Engineer: The target is a cold-shock protein from the Vibrio harveyi group: MNGKIERLEGVITSLDQTFGNGGIGYLKDITNKSYFFHARYVDKGGYRMLNVGDKVTFYPIRAKSAMGAGPQARQIKKI

The starting nanobody is: QVQLQESGGGLVQAGGSLRLSCAASGNTSSINEMGWYRQAPGKEREFVAGIIAGYTKYADSVKGRFTISRDNAKNTVYLQMNSLKPEDTAVYYCAAGPGPSAYDYWGQGTQVTVSS

This is the structural model for those sequences.
Amino acid sequence: MNGKIERLEGVITSLDQTFGNGGIGYLKDITNKSYFFHARYVDKGGYRMLNVGDKVTFYPIRAKSAMGAGPQARQIKKI
Amino acid sequence: QVQLQESGGGLVQAGGSLRLSCAASGNTSSINEMGWYRQAPGKEREFVAGIIAGYTKYADSVKGRFTISRDNAKNTVYLQMNSLKPEDTAVYYCAAGPGPSAYDYWGQGTQVTVSS
Repeated sequence: MNGKIERLEGVITSLDQTFGNGGIGYLKDITNKSYFFHARYVDKGGYRMLNVGDKVTFYPIRAKSAMGAGPQARQIKKI
Repeated sequence: QVQLQESGGGLVQAGGSLRLSCAASGNTSSINEMGWYRQAPGKEREFVAGIIAGYTKYADSVKGRFTISRDNAKNTVYLQMNSLKPEDTAVYYCAAGPGPSAYDYWGQGTQVTVSS
């Protein structure tokens, strides 16, 4: 058995539906580290169902330097 | 701290173009969003454009005419302004911060004047 799934838990800290044709947001994990995400990475197209304060799970990814963003979140799922 | 320096303003005829630049220097590691605001005489400062993580946002009044872009290696944001109108006349301010729509740092502004 290789690898394990490294999903983290977090809380939605901001949402802005006016960015990037669909919206963006930030979330924080339990260590207070912030992650950027685009609405396309919220499971089941659920971005518009999110509110600040919602608990989520996600996969963290390292930001690519060309984008200028810090850590990012993928496959975001509301708990 | 962060310093923002705008450049590229000036006088231009209606229908013309200008490109504004804003270079960020100092401790820029906390900056996720950069953007542009403007303030016309007798009006409140208003949002023009913002960029965060390669995603953009525009005020309706400039959409299709203005383009924001960013060179992360130079910590510089640009505003390409095309099809300029007299109502675009304003002092244009660069802004930066953690986002979204959270700006801790502001430039001194650069004047854009569009003559008819």

Analyst: All structures and outcomes here are predictions, and none has been checked by experiment.

Engineer: Numbering the nanobody sequentially, what does G50S+S101E do in CDR2 and CDR3?

Analyst: It is predicted to be deleterious. Binder Ser101 hydrogen-bonds to target Asp16, whereas glutamate puts a negative charge beside that acid, which probably repels it. Binder position 50 only grazes target Phe19 either way.

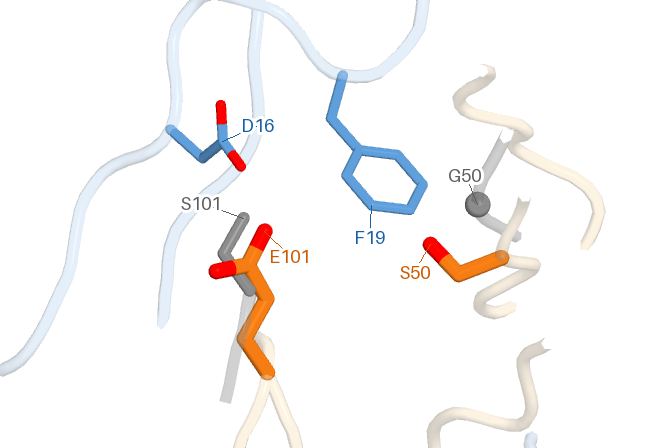
G50S+S101E near target Asp16 and Phe19, with old side chains gray, new ones orange and target residues blue. Here and below, any dashes link polar atoms that lie close in one sampled model; the text counts only contacts that most of the models share.

Engineer: What about two aromatics in CDR1, N32F+E33W?

Analyst: The modelled interaction gets weaker. Binder residue 32 moves from target Tyr26 to Gly70, while the tryptophan meets target Phe19 as the glutamate did. The backbone hydrogen bond between binder Thr56 and target Gly20 disappears, suggesting that the added bulk shifts the fit.

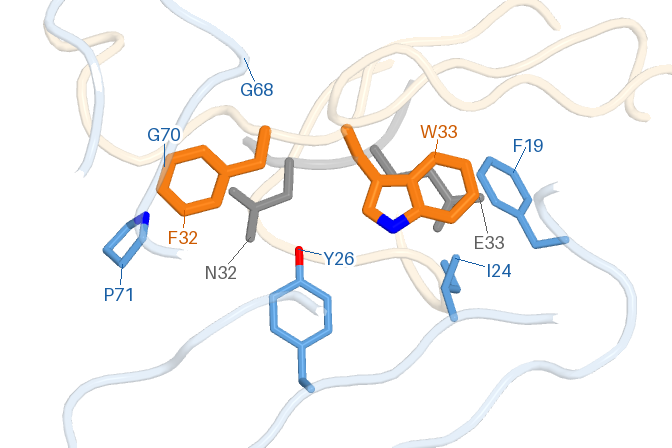
N32F+E33W with target Phe19, Tyr26 and Gly70.

Engineer: And G50Y alone?

Analyst: It ranks worse than the start. The glycine sits at the edge of target Phe19, where a ring may not fit, but the mutant has no reliable pose to confirm that.

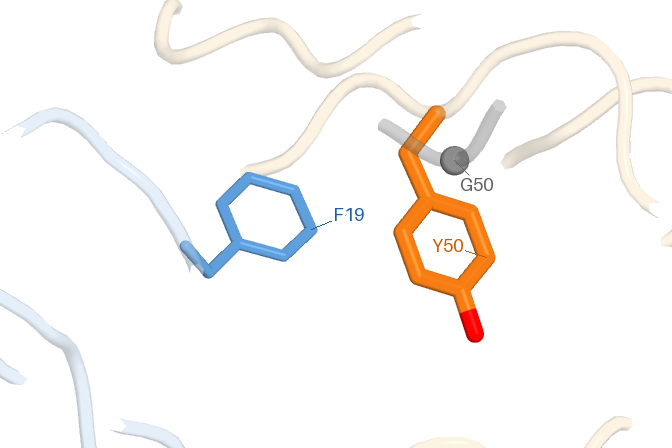
G50Y beside target Phe19.

Engineer: How does I52Y in CDR2 fare?

Analyst: Predicted binding is greatly reduced. Binder Ile52 nestles against target Phe19, Ile24 and Tyr26. Tyrosine's placement is uncertain, but it may be too long and polar for this hydrophobic patch.

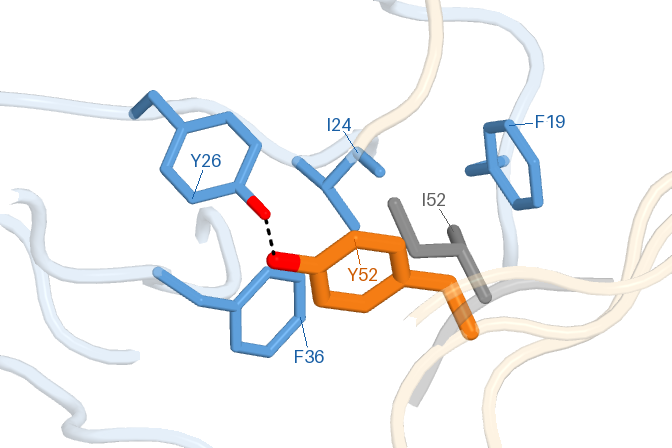
I52Y among target Phe19, Ile24, Tyr26 and Phe36.

Engineer: What happens with E33I+A53L?

Analyst: The pair is predicted to be neutral, so the start remains the running best. The isoleucine still meets target Phe19, and the leucine reaches beyond target Phe36 to Gly68 and Gln72. Losses elsewhere may offset that, including binder Ile52's packing against target Ile24 and Tyr26.

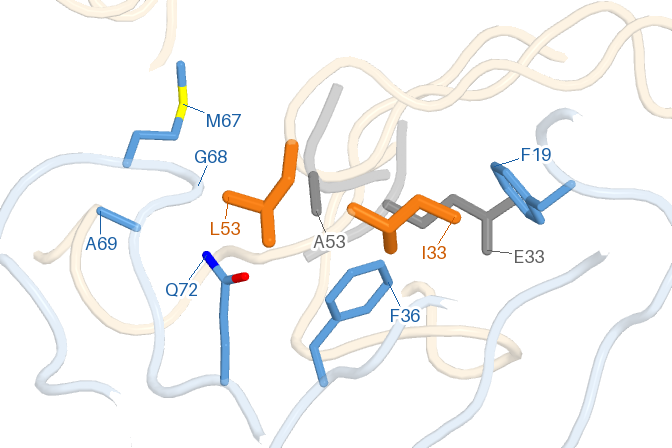
E33I+A53L with target Phe19, Phe36, Gly68 and Gln72.

Engineer: And I51L+Y55N, both in CDR2?

Analyst: That mutant is predicted to impair binding. Binder Tyr55 covers target Gly20, Ile24, Phe36 and His38, while binder Ile51 hardly participates. Losing the ring is the likelier cause, though the mutant's pose is unresolved.

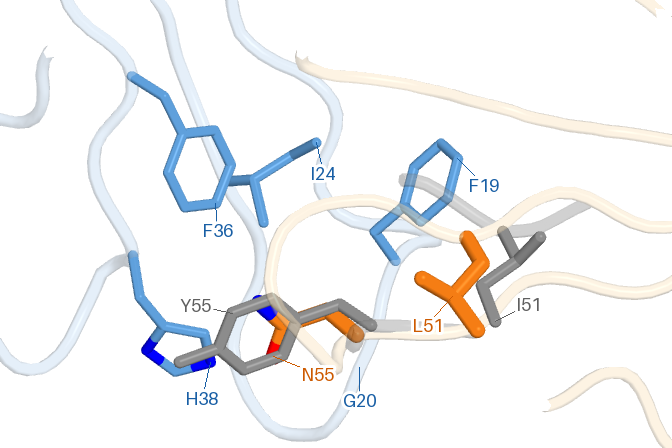
I51L+Y55N with target Phe19, Gly20, Ile24, Phe36 and His38.

Engineer: What does N32L do?

Analyst: It ranks worse. The asparagine rests against target Tyr26, and leucine offers similar size without the polar amide. With no dependable pose, the contacts cannot explain the drop.

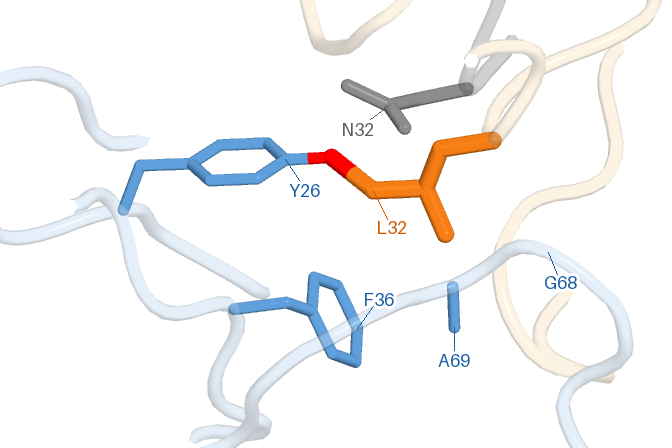
N32L near target Tyr26, Phe36, Gly68 and Ala69.

Engineer: How about I52L+S101R?

Analyst: Predicted binding is reduced. One mutation changes the branching against target Phe19, Ile24 and Tyr26, and the other replaces the serine bonded to target Asp16. Arginine could pair with that acid in principle, but the pose is too uncertain to tell.

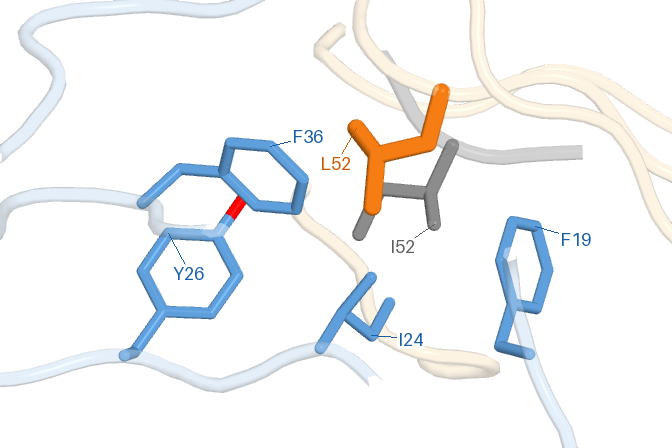
I52L with target Phe19, Ile24, Tyr26 and Phe36.

Engineer: And Y55T+P100A?

Analyst: It is predicted to be strongly deleterious. The binder gives up both the broad tyrosine ring and the CDR3 proline lying against target Ser14, Asp16 and Tyr26. Smaller side chains presumably cover less surface, although no clear pose emerges.

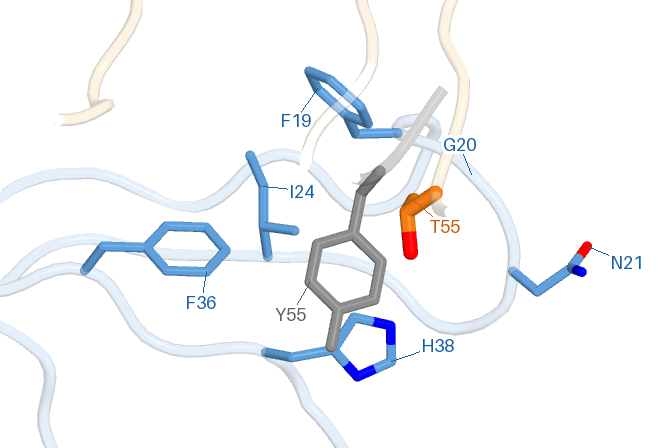
Y55T with target Gly20, Ile24, Phe36 and His38.

Engineer: What comes of E33R+P100T?

Analyst: The modelled interaction gets stronger, making this the running best. The new side chains do little directly: arginine brushes target Ile24, and threonine keeps only target Tyr26. However, binder Ile31 and Asn32 gain hydrogen bonds to the backbone of target Gly68 and Gly70, respectively, while binder Ser101 releases target Asp16. The gain may come from this resettling, and neither mutation can be credited alone.

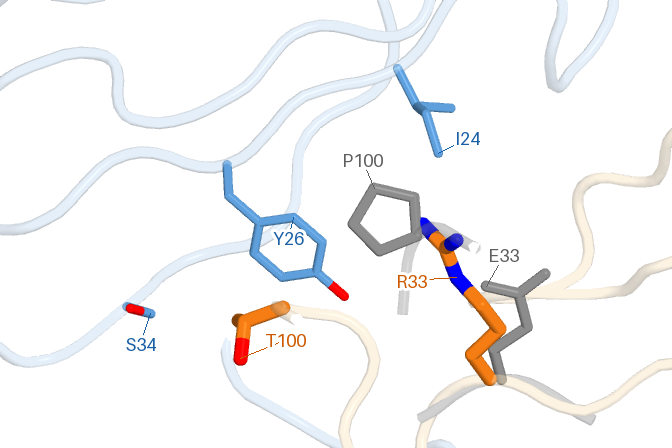
E33R+P100T near target Ile24, Tyr26 and Ser34, with the old binder laid onto the new pose.

Engineer: On that background, what does S101D do?

Analyst: It is predicted to impair binding. Neither side chain holds a steady contact, so the effect looks indirect. Hydrogen bonds are lost between binder Ile31 and target Gly68, and between binder Gly99 and target Tyr26.

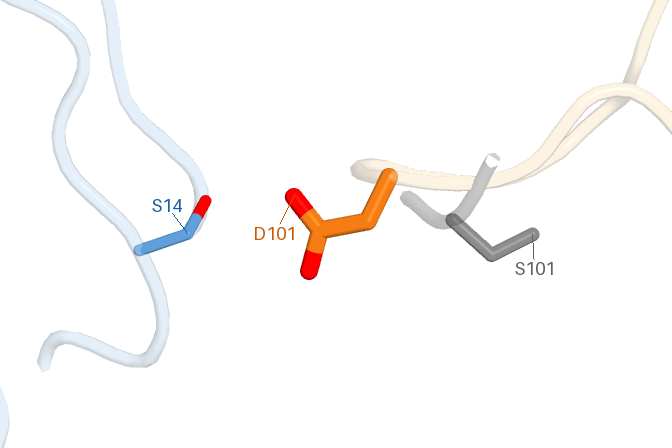
S101D near target Ser14.

Engineer: And A53M in CDR2?

Analyst: Predicted binding is improved, and the mutation joins the running best. Alanine touches only target Phe36, whereas methionine also reaches Gly68, Gly70 and Gln72. Binder Asn32 adds a hydrogen bond to the backbone of target Ala69. A flexible hydrophobic chain seems to fill the space between ring and loop. Leucine reaches similarly in the neutral E33I+A53L, but in a different context.

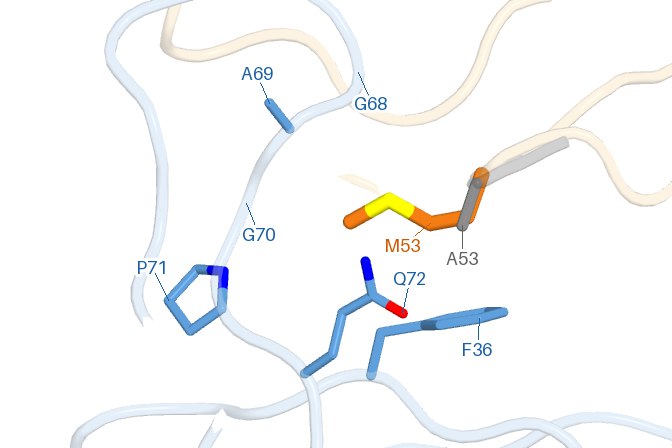
A53M with target Phe36, Gly68, Gly70 and Gln72.

Engineer: What about N32A+G50M?

Analyst: The mutant ranks far worse. Alanine cannot make the asparagine's hydrogen bonds to the backbone of target Ala69 and Gly70, a plausible cost. The methionine does lean on target Phe19, but it may share the blame, since every mutant replacing binder Gly50 ranks worse.

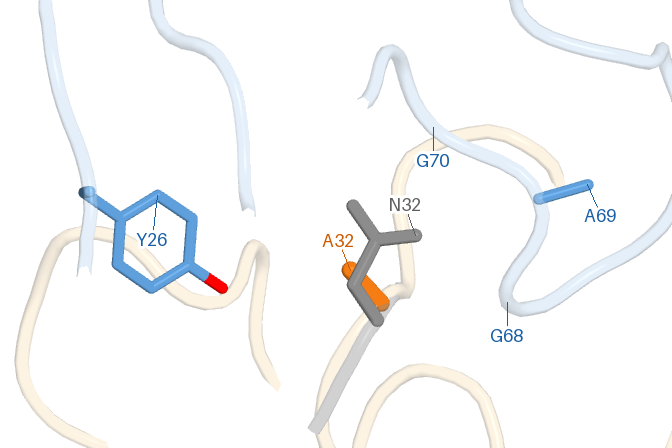
N32A with target Tyr26, Gly68, Ala69 and Gly70.

Engineer: How does S29V+Y55F compare?

Analyst: Predicted binding is essentially unchanged, and the pair is not kept. Valine in CDR1 meets target Ser65 and Ala66 just as serine does. Phenylalanine retains target Gly20, Phe36 and His38, losing only Ile24, so the ring appears to matter more than its hydroxyl.

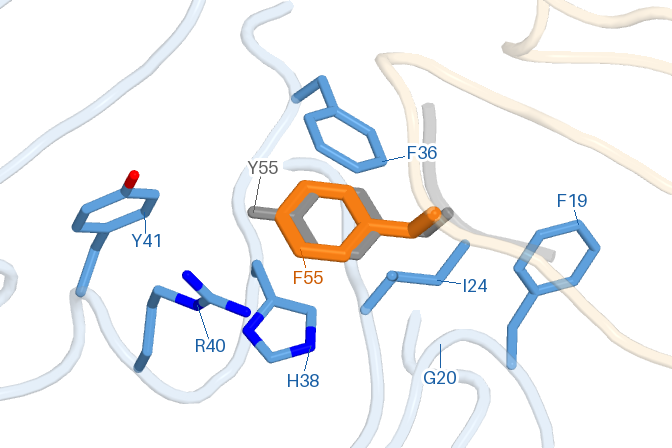
Y55F with target Gly20, Ile24, Phe36 and His38.

Engineer: And T56L+G99T, in CDR2 and CDR3?

Analyst: The modelled interaction gets weaker. Local contacts do not explain it: binder residue 56 keeps its backbone bond to target Gly20, and residue 99 still only skims target Tyr26. Elsewhere, binder Asn32 loses its bond to target Ala69, and binder Ile52 leaves target Tyr26.

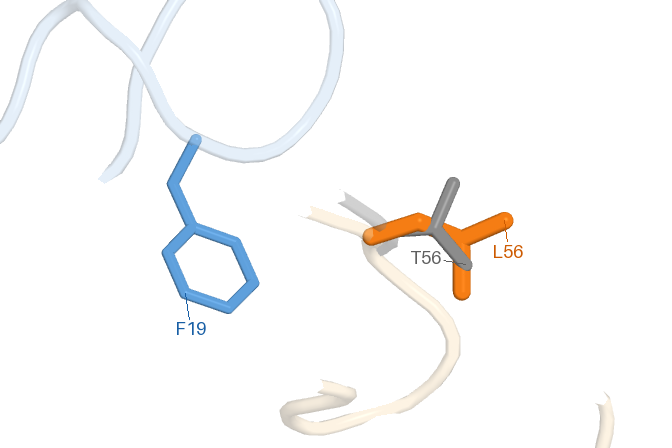
T56L beside target Phe19.

Engineer: What does T28I do in CDR1?

Analyst: It is predicted to be neutral, so the running best stands. Isoleucine settles against target Met67, which threonine scarcely reaches, but this extra hydrophobic contact apparently adds little.

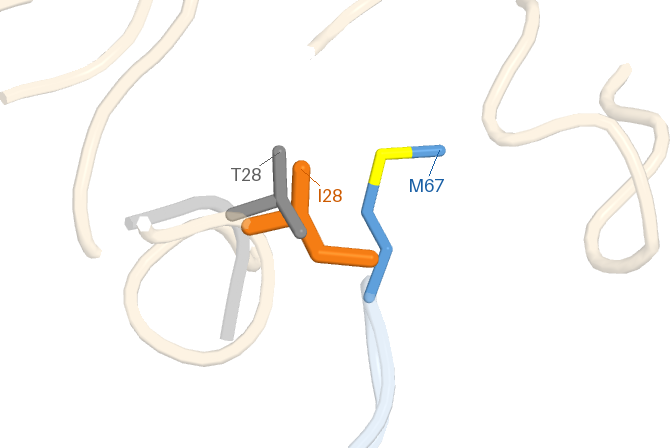
T28I beside target Met67.

Engineer: What about K57R+G99L?

Analyst: Predicted binding is sharply reduced. Arginine in CDR2 keeps the charge and the packing against target Thr18 and Phe19, but loses lysine's hydrogen bond to Thr18. Leucine gains contact with target Tyr26 and Ser34, while binder Asn32 loses its bond to target Gly70. The added packing seems a poor trade for those polar links.

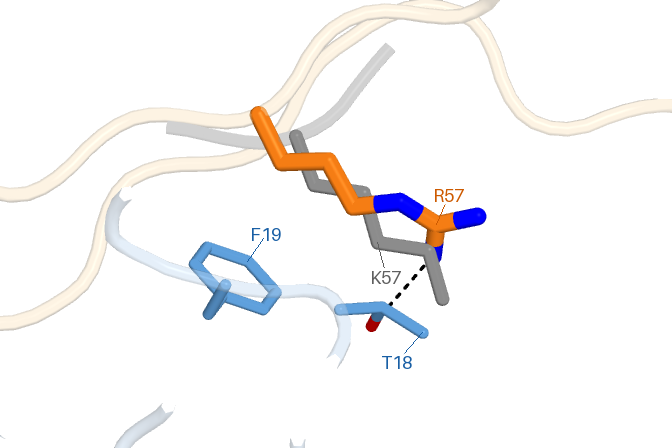
K57R with target Thr18 and Phe19.

Engineer: And G99N+S101D in CDR3?

Analyst: This pair is predicted to be beneficial and is carried into the running best. Binder Asn99 lies against target Tyr26 and hydrogen-bonds with target Ser34 and the backbone of Pro71. Binder Asp101 meets target Ser14 and Tyr26, and that tyrosine gains hydrogen bonds with binder Arg33 and the Thr100 backbone. Since S101D alone ranks worse on an earlier background, the asparagine may seat the loop so that aspartate fits, though it is never tested alone.

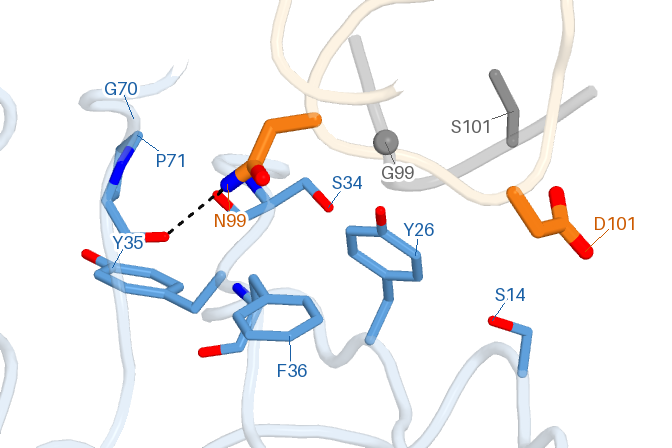
G99N+S101D near target Ser14, Tyr26, Ser34 and Pro71, with the old binder laid onto the new pose.

Engineer: What does S29F+D101S do from there?

Analyst: It ranks worse. Phenylalanine contacts the same target Ser65 and Ala66 as before, while serine at binder position 101 largely lets go of target Ser14 and Tyr26. That suggests aspartate is useful in this setting, although a cost from the phenylalanine cannot be excluded.

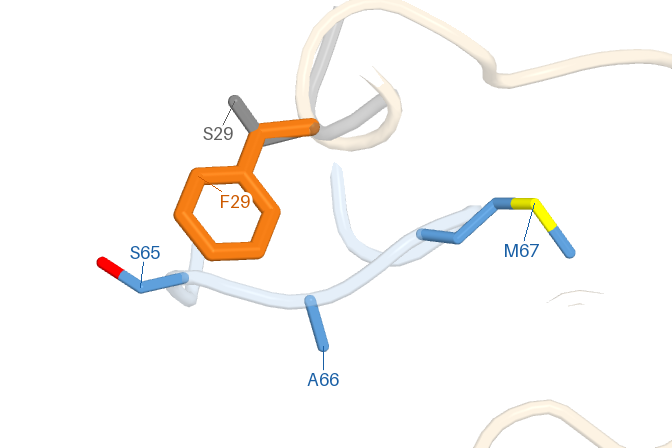
S29F with target Ser65, Ala66 and Met67.

Engineer: Which design is best overall?

Analyst: The one carrying E33R+A53M+G99N+P100T+S101D. It ranks far better than the start, with moderate confidence in its predicted interface. Its sequence is: QVQLQESGGGLVQAGGSLRLSCAASGNTSSINRMGWYRQAPGKEREFVAGIIMGYTKYADSVKGRFTISRDNAKNTVYLQMNSLKPEDTAVYYCAAGPNTDAYDYWGQGTQVTVSS

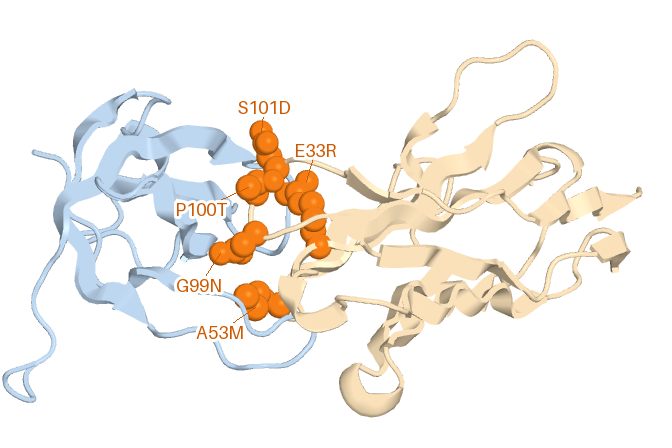
The final complex, with the target pale blue, the binder pale orange and side chains that differ from the start as orange spheres.

Engineer: What does this target want from a binder?

Analyst: The predictions favor a hydrophobic CDR2 over target Phe19, Phe36 and His38. On the binder, that means isoleucine at 52, a long flexible chain such as methionine at 53, and an aromatic ring at 55. Beside them, binder Lys57 forms a salt bridge with target Asp16 and a hydrogen bond with Thr18, and the binder Thr56 backbone pairs with target Gly20.

Around that core, they favor polar groups that meet exposed target backbone: binder Asn32 at target Gly70, the binder Ile31 backbone at target Gly68, and binder Asn99 at target Ser34 and Pro71. Binder Arg33, Thr100 and Asp101 gather around target Tyr26, though their support comes only from paired mutations.

The predictions disfavor replacing binder Gly50 or Asn32, putting tyrosine at 52, and trading the ring at 55 for a small polar group. Mutants with arginine at 57, threonine or leucine at 99, or a long charged side chain at 101 also rank worse, each alongside another mutation. Extra hydrophobic bulk at binder positions 28 and 29 brings no predicted gain.